The site on this probable molybdenum cofactor guanylyltransferase, from Acidobacteriota, posed a mixed chemical problem. A small nonpolar patch on a helix lay among charged side chains, next to a glycine-rich loop and a strand that offered backbone hydrogen bonds. A binder had to cover the nonpolar surface while leaving the polar groups either a partner or access to water.

Target sequence: MDIAPVDIAGFILVGGRSSRMGRDKARLPASGGCLATRAAEAAANVCGSVNLVGEPLLYGNLGYPVIPDEIGGCGPLAGITAALAVSKAPWNLILACDMPEAGEDFLKRLLEQVSGAGGADAVIPAGPSGQLEPLCAVYHRRCLPVFRIALDRGTRRIAEALKDVNTVIWTVADARPFQNVNTPEEWRAYAAK

Starting minibinder, 63 residues: MERISPSEERQEELFREFFPDISKEEVKALFEEVREEMKEEGYENLSPSEYFRFMAYYYWLKK

All structures were predicted and all binding outcomes inferred from them, with nothing measured. Residues numbered above 100 belong to the target, and the rest to the binder. Each mutant was made from the running best, initially the starting design, and compared with it.

## Mutant 1: R3E+R10M

R3E+R10M gave a predicted loss. Arg3, on the binder's strand, had hydrogen-bonded to the backbone of target Gly116 and Ala117, and Arg10, in helix 1, had formed a salt bridge with Asp164. Glutamate cannot donate those bonds and methionine has no charge, so either mutation could have been responsible. The mutant could not be placed reliably on the target.

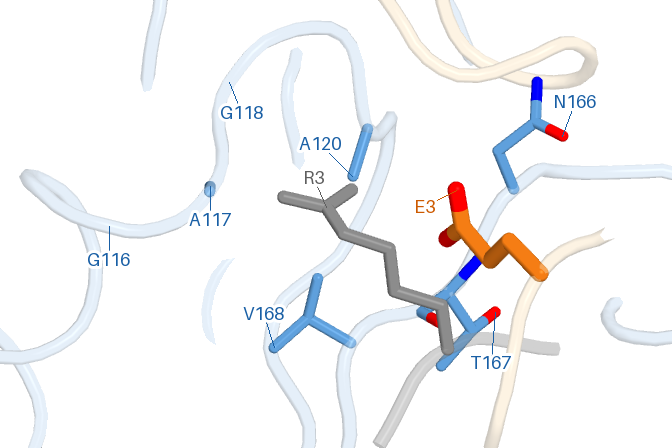
R3E overlaid on the earlier pose near target Gly116, Ala117 and Val168, with the old side chain gray, the new one orange and target residues blue. The close-ups each come from a single predicted structure, whose polar contacts are dashed; the text follows the consensus of the predictions, so the two can differ.

## Mutant 2: R3H+Y43Q

Predicted binding was weaker with R3H+Y43Q, and its position on the target was uncertain. Histidine may have been too short to reach the backbone that Arg3 had bonded. Glutamine also removed the ring that binder loop residue Tyr43 had laid against target Gly118 and Gly119, and the two effects could not be separated.

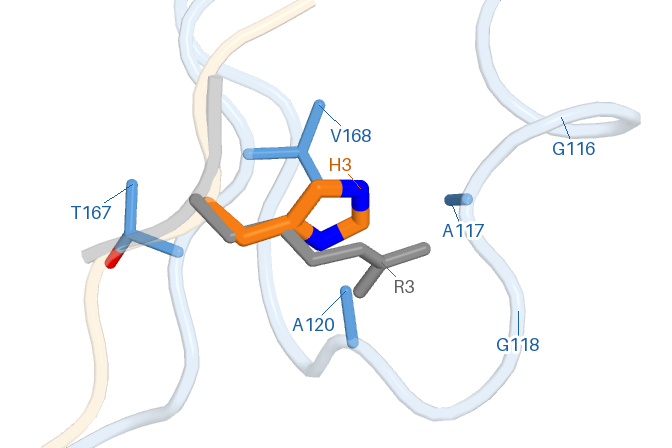
R3H beside target Gly116, Ala117 and Val168.

## Mutant 3: I4N+F18Y

I4N+F18Y was expected to be a weaker binder. Ile4 on the strand had rested against target Ile169, and Phe18 in helix 1 had covered Pro145, Val146 and Ile149. No dependable complex emerged, but both mutations put polar groups at nonpolar contacts, where shedding water is usually costly.

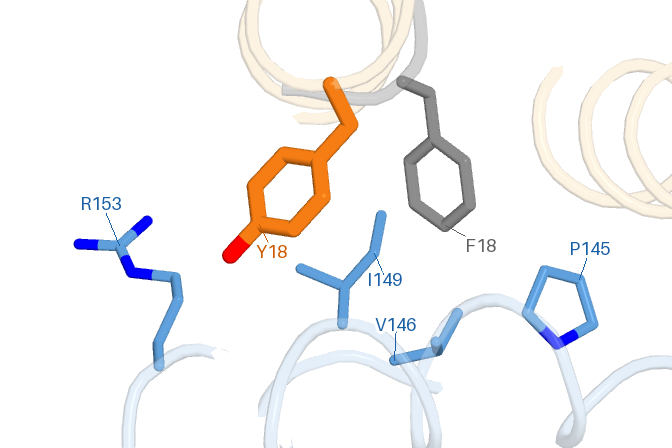
F18Y superimposed on the earlier pose, with target Pro145, Val146 and Ile149.

## Mutant 4: E17Y

E17Y produced a predicted gain and became the running best. In helix 1, Glu17 had formed a salt bridge with target Arg153, whereas tyrosine lay against both Ile149 and Arg153. Covering more of the nonpolar patch was plausibly worth more than the ion pair. Elsewhere, binder Pro6 gained contact with Lys163 and Asn166, Arg10 gained a salt bridge with Glu160, and Arg53 lost one with Asp121.

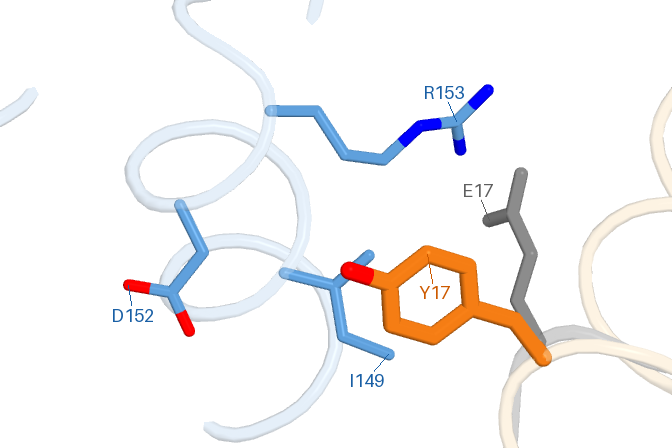
E17Y with target Ile149, Asp152 and Arg153.

## Mutant 5: Y17I+F18V

A large predicted loss followed Y17I+F18V, which had no trustworthy binding mode. The two neighbouring rings had together spanned the target helix from Pro145 to Arg153. Their replacements were nonpolar but shorter and β-branched, so they probably covered less of it and may have suited the binder's helix less well.

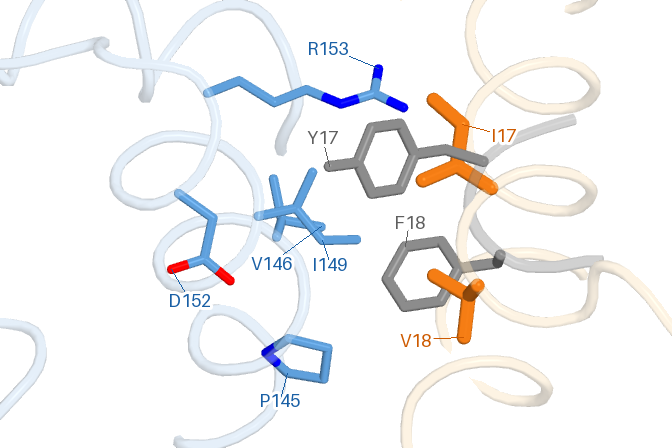
Y17I+F18V facing target Pro145, Val146, Ile149 and Arg153.

## Mutant 6: Y43S+W60M

With Y43S+W60M, predicted binding was much weaker. The binder gave up two aromatic contacts, Tyr43 on the target's glycine-rich loop and Trp60, in helix 3, on Leu144 and Pro145. Losing these broad surfaces was a likely cause, although the model was too uncertain to show what replaced them.

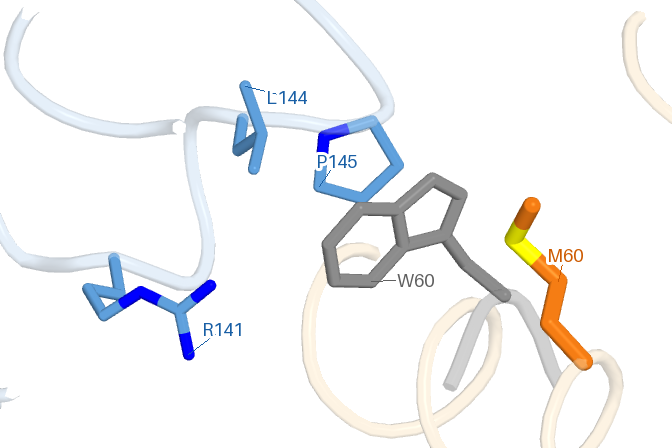
W60M laid over the earlier pose, near target Arg141, Leu144 and Pro145.

## Mutant 7: E50Q+R53S

E50Q+R53S was expected to be a far weaker binder and found no convincing placement. In helix 3, Glu50 had touched target Gly119 and Asn166, while Arg53 had leaned on Asp121 and hydrogen-bonded to the Asp164 backbone. The pair removed two charges and shortened one side chain, and this mutant alone could not show which mattered.

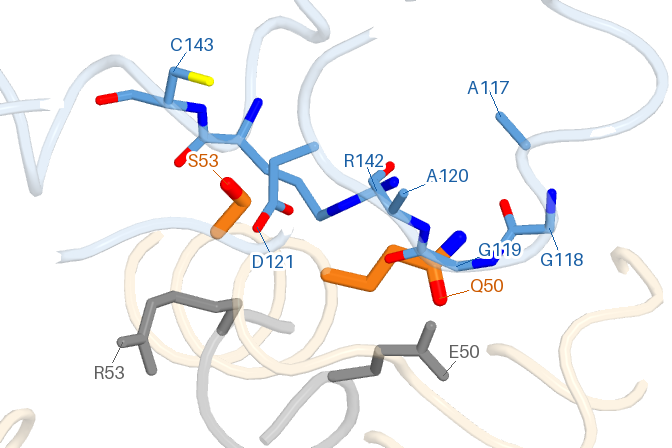
E50Q+R53S on the earlier pose, near target Gly119, Asp121 and Arg142.

## Mutant 8: W60D

W60D weakened predicted binding. Aspartate still touched target Pro145 and formed a new salt bridge with Arg148, but the contact with Leu144 was gone. An ion pair competing with water apparently did not repay the loss of the indole's nonpolar surface.

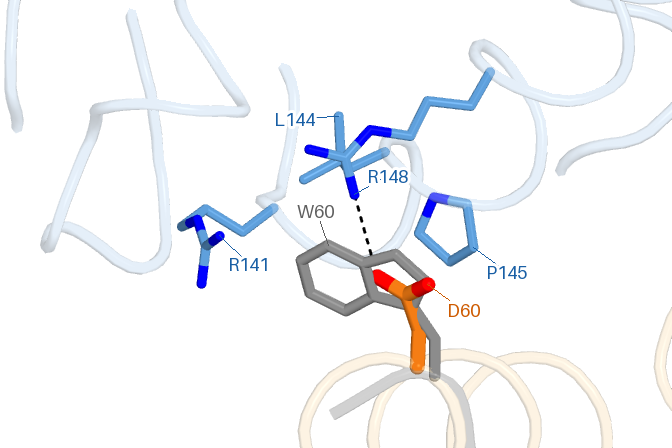
W60D with target Leu144, Pro145 and Arg148.

## Mutant 9: I4V+Y59N

Predicted binding was stronger for I4V+Y59N, and both mutations were carried forward. Like isoleucine, Val4 paired its backbone with target Thr167 and sat against Ile169, as suits a β-branched residue in a strand. Position 59, in helix 3, had no lasting target contact before or after, and Tyr17 lost its contact with Arg153. These contacts did not explain the gain.

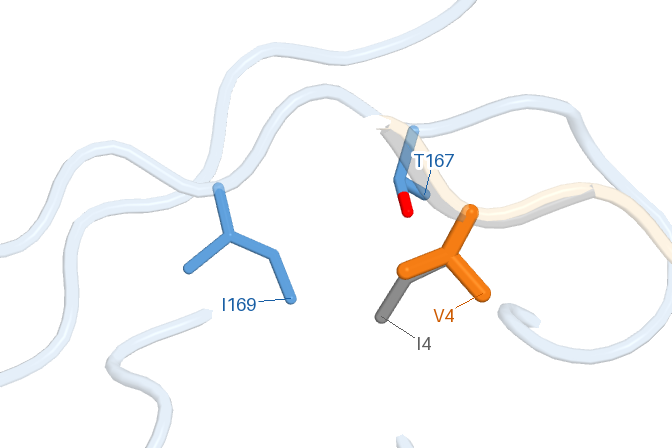
I4V beside target Thr167 and Ile169.

## Mutant 10: R35K+R53S

R35K+R53S brought a predicted gain and became the running best. Position 35, in helix 2, did not steadily engage the target with either side chain. Arg53, which by now was again salt-bridged to target Asp121 and also reached Arg142, Val146 and the Asp164 backbone, gave way to a serine hydrogen-bonded to Asp121.

A small neutral donor may have satisfied Asp121 without bringing positive charge near Arg142, though neither mutation was tested alone. R53S also appeared in mutant 7, so that loss more likely reflected E50Q, the combination or the earlier background.

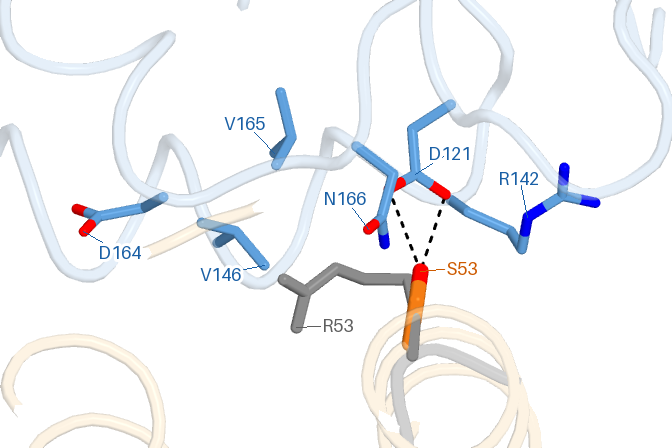
R53S among target Asp121, Arg142, Val146 and Asp164.

## Mutant 11: A29E+L61K

A29E+L61K left predicted binding essentially unchanged and was not kept. Leu61, late in helix 3, had only grazed target Arg141, and lysine made no persistent contact. Neither did alanine or glutamate at position 29 in helix 2. Both positions seemed peripheral enough to accept a charge.

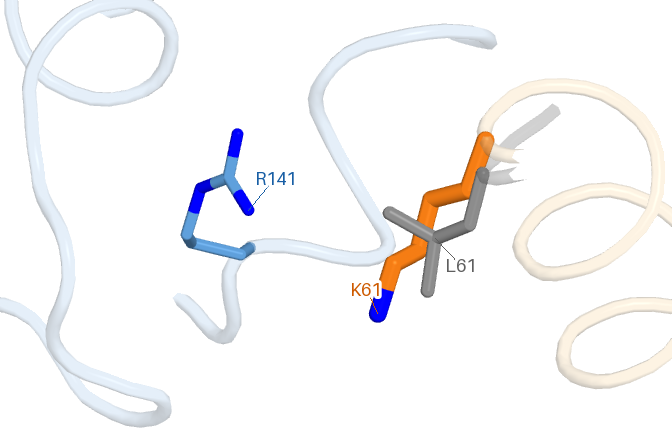
L61K near target Arg141.

## Mutant 12: S5P+M38A+Y43L

S5P+M38A+Y43L was expected to be a stronger binder and took over as the running best. Just after the binder's strand, Ser5 had hydrogen-bonded to target Asn166, whereas proline only brushed Val165 and Asn166. Leu43 retained contact with Gly118 but not Gly119, and binder Glu2 stopped packing against Ile169. Position 38, in helix 2, had no regular target contact in either form.

The contacts offered no clear reason for the gain. Proline might have stiffened its loop in a useful shape, but no single mutation could be credited.

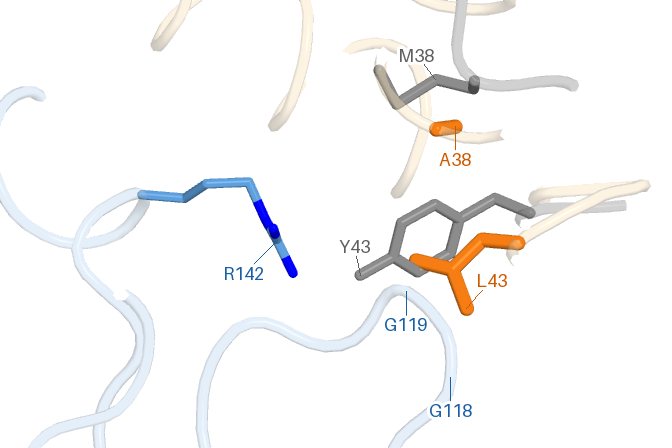
M38A+Y43L with target Gly118, Gly119 and Arg142.

## Mutant 13: E41R

E41R caused a large predicted loss, leaving no well-defined complex. Glu41, in helix 2, had formed a salt bridge with target Arg142. Reversing its charge probably turned attraction into repulsion, in a region that also carried Arg141.

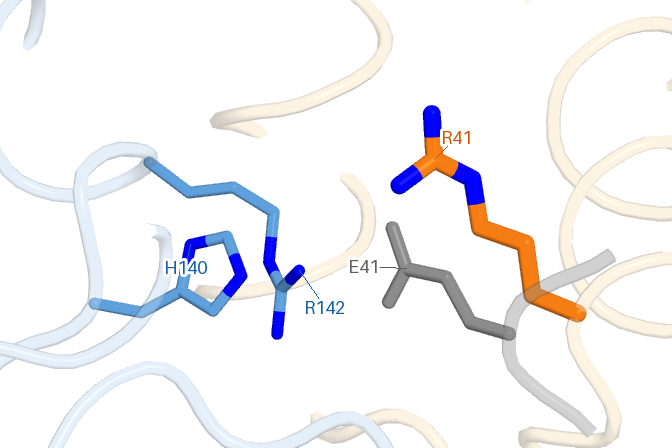
E41R overlaid on the earlier pose, beside target His140 and Arg142.

## Mutant 14: L14V+A56S

Predicted binding fell sharply with L14V+A56S. Leu14, in helix 1, had lain against target Asp164, and Ala56, in helix 3, had lightly touched Pro145. Valine shortened one side chain, serine made the other polar, and both favor helices less than the residues they replaced. Without a reliable model, these remained possible causes only.

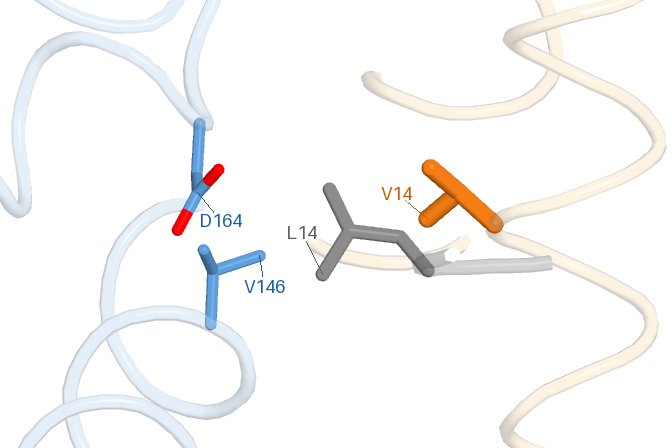
L14V on the earlier pose, with target Val146 and Asp164.

## Mutant 15: L14R+F18Y+E50T

L14R+F18Y+E50T was expected to bind much more weakly, and its contacts could not be assigned with confidence. Arginine introduced charge where Leu14 had met target Asp164, tyrosine added a hydroxyl at the nonpolar patch, and threonine replaced the acid beside Gly119 and Asn166. F18Y and a change at Glu50 had each appeared in earlier predicted losses, but never alone.

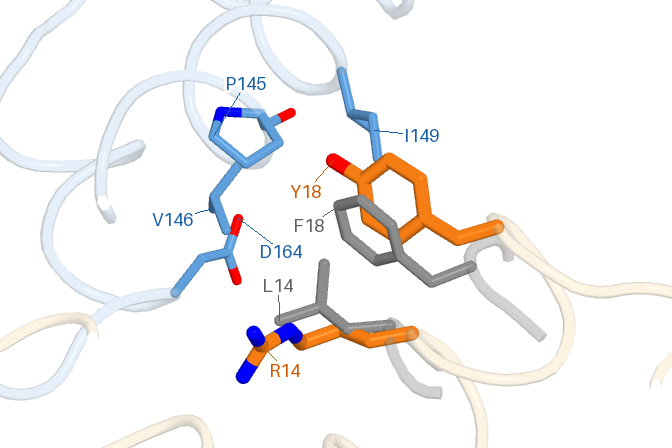
L14R+F18Y superimposed on the earlier pose, near target Pro145, Val146, Ile149 and Asp164.

## Mutant 16: F54R

F54R led to a large predicted loss. Phe54, in helix 3, had rested on target Gly119 and Arg142. An aromatic ring can lie favorably against both backbone and arginine, whereas a second arginine would probably be repelled. No credible bound arrangement was found.

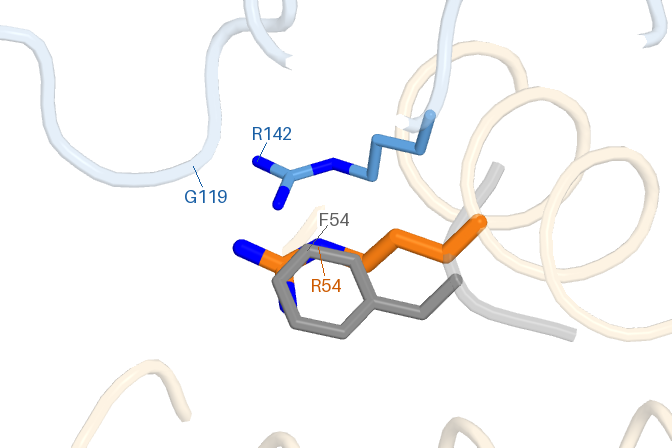
F54R with target Gly119 and Arg142.

## Mutant 17: Y17W+Y57W

For Y17W+Y57W, predicted binding was far weaker and the pose unresolved. Tyr17 had covered target Ile149, while Tyr57, in helix 3, had hydrogen-bonded to Arg141 and fitted against Arg141, Arg142 and Pro145. Tryptophan may have been too bulky at either position, and it also removed the Tyr57 hydroxyl.

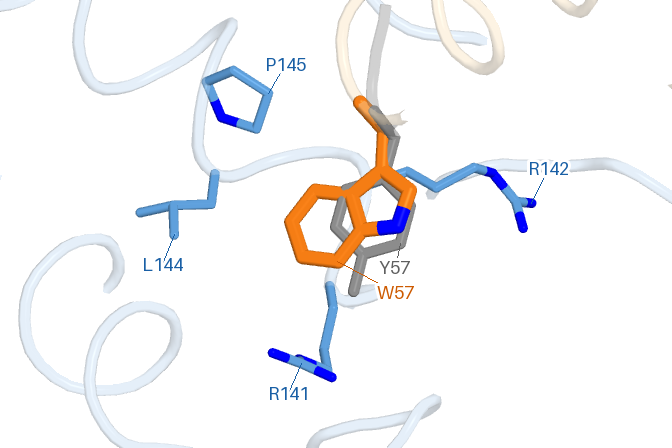
Y57W among target Arg141, Arg142, Leu144 and Pro145.

## The final design

The overall best was mutant 12, which carried I4V+S5P+E17Y+R35K+M38A+Y43L+R53S+Y59N. It was expected to be a much stronger binder than the starting design, and its interface was modelled with confidence.

Final sequence: MERVPPSEERQEELFRYFFPDISKEEVKALFEEVKEEAKEEGLENLSPSEYFSFMAYYNWLKK

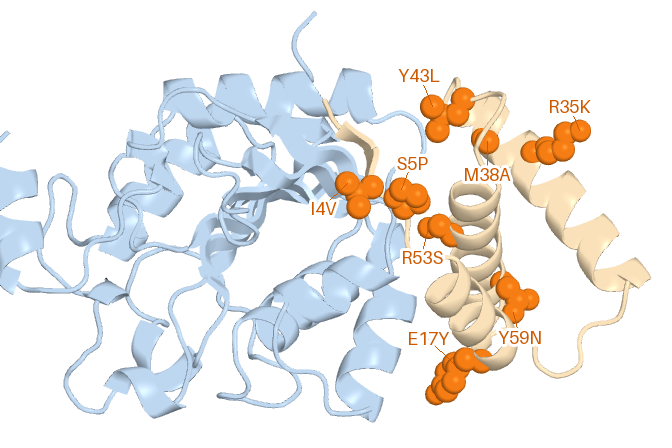
The final complex, with the target pale blue, the binder pale orange and side chains that differ from the start as orange spheres.

## What the predictions favored

On the target helix from Arg141 to Ile149, the predictions favored aromatic side chains: binder Tyr17, Phe18, Phe54, Tyr57 and Trp60. Single mutations supported this at positions 17, 54 and 60, while the evidence at 18 and 57 came only from combinations.

The binder's strand paired its backbone with target Thr167 and Ile169, with Arg3 donating hydrogen bonds and a nonpolar, β-branched residue at position 4. The favored charges complemented the target's, most clearly Glu41 opposite Arg142, and also Arg10 opposite Glu160 and Asp164. Leu14 and Glu50 appeared worth keeping, whereas leucine sufficed at position 43 and serine at 53.

The predictions argued against positive charge facing target Arg142 and against trading aromatic packing for a salt bridge. Less directly, they also disfavored adding polar groups at nonpolar contacts and shrinking or enlarging the rings that covered the target helix.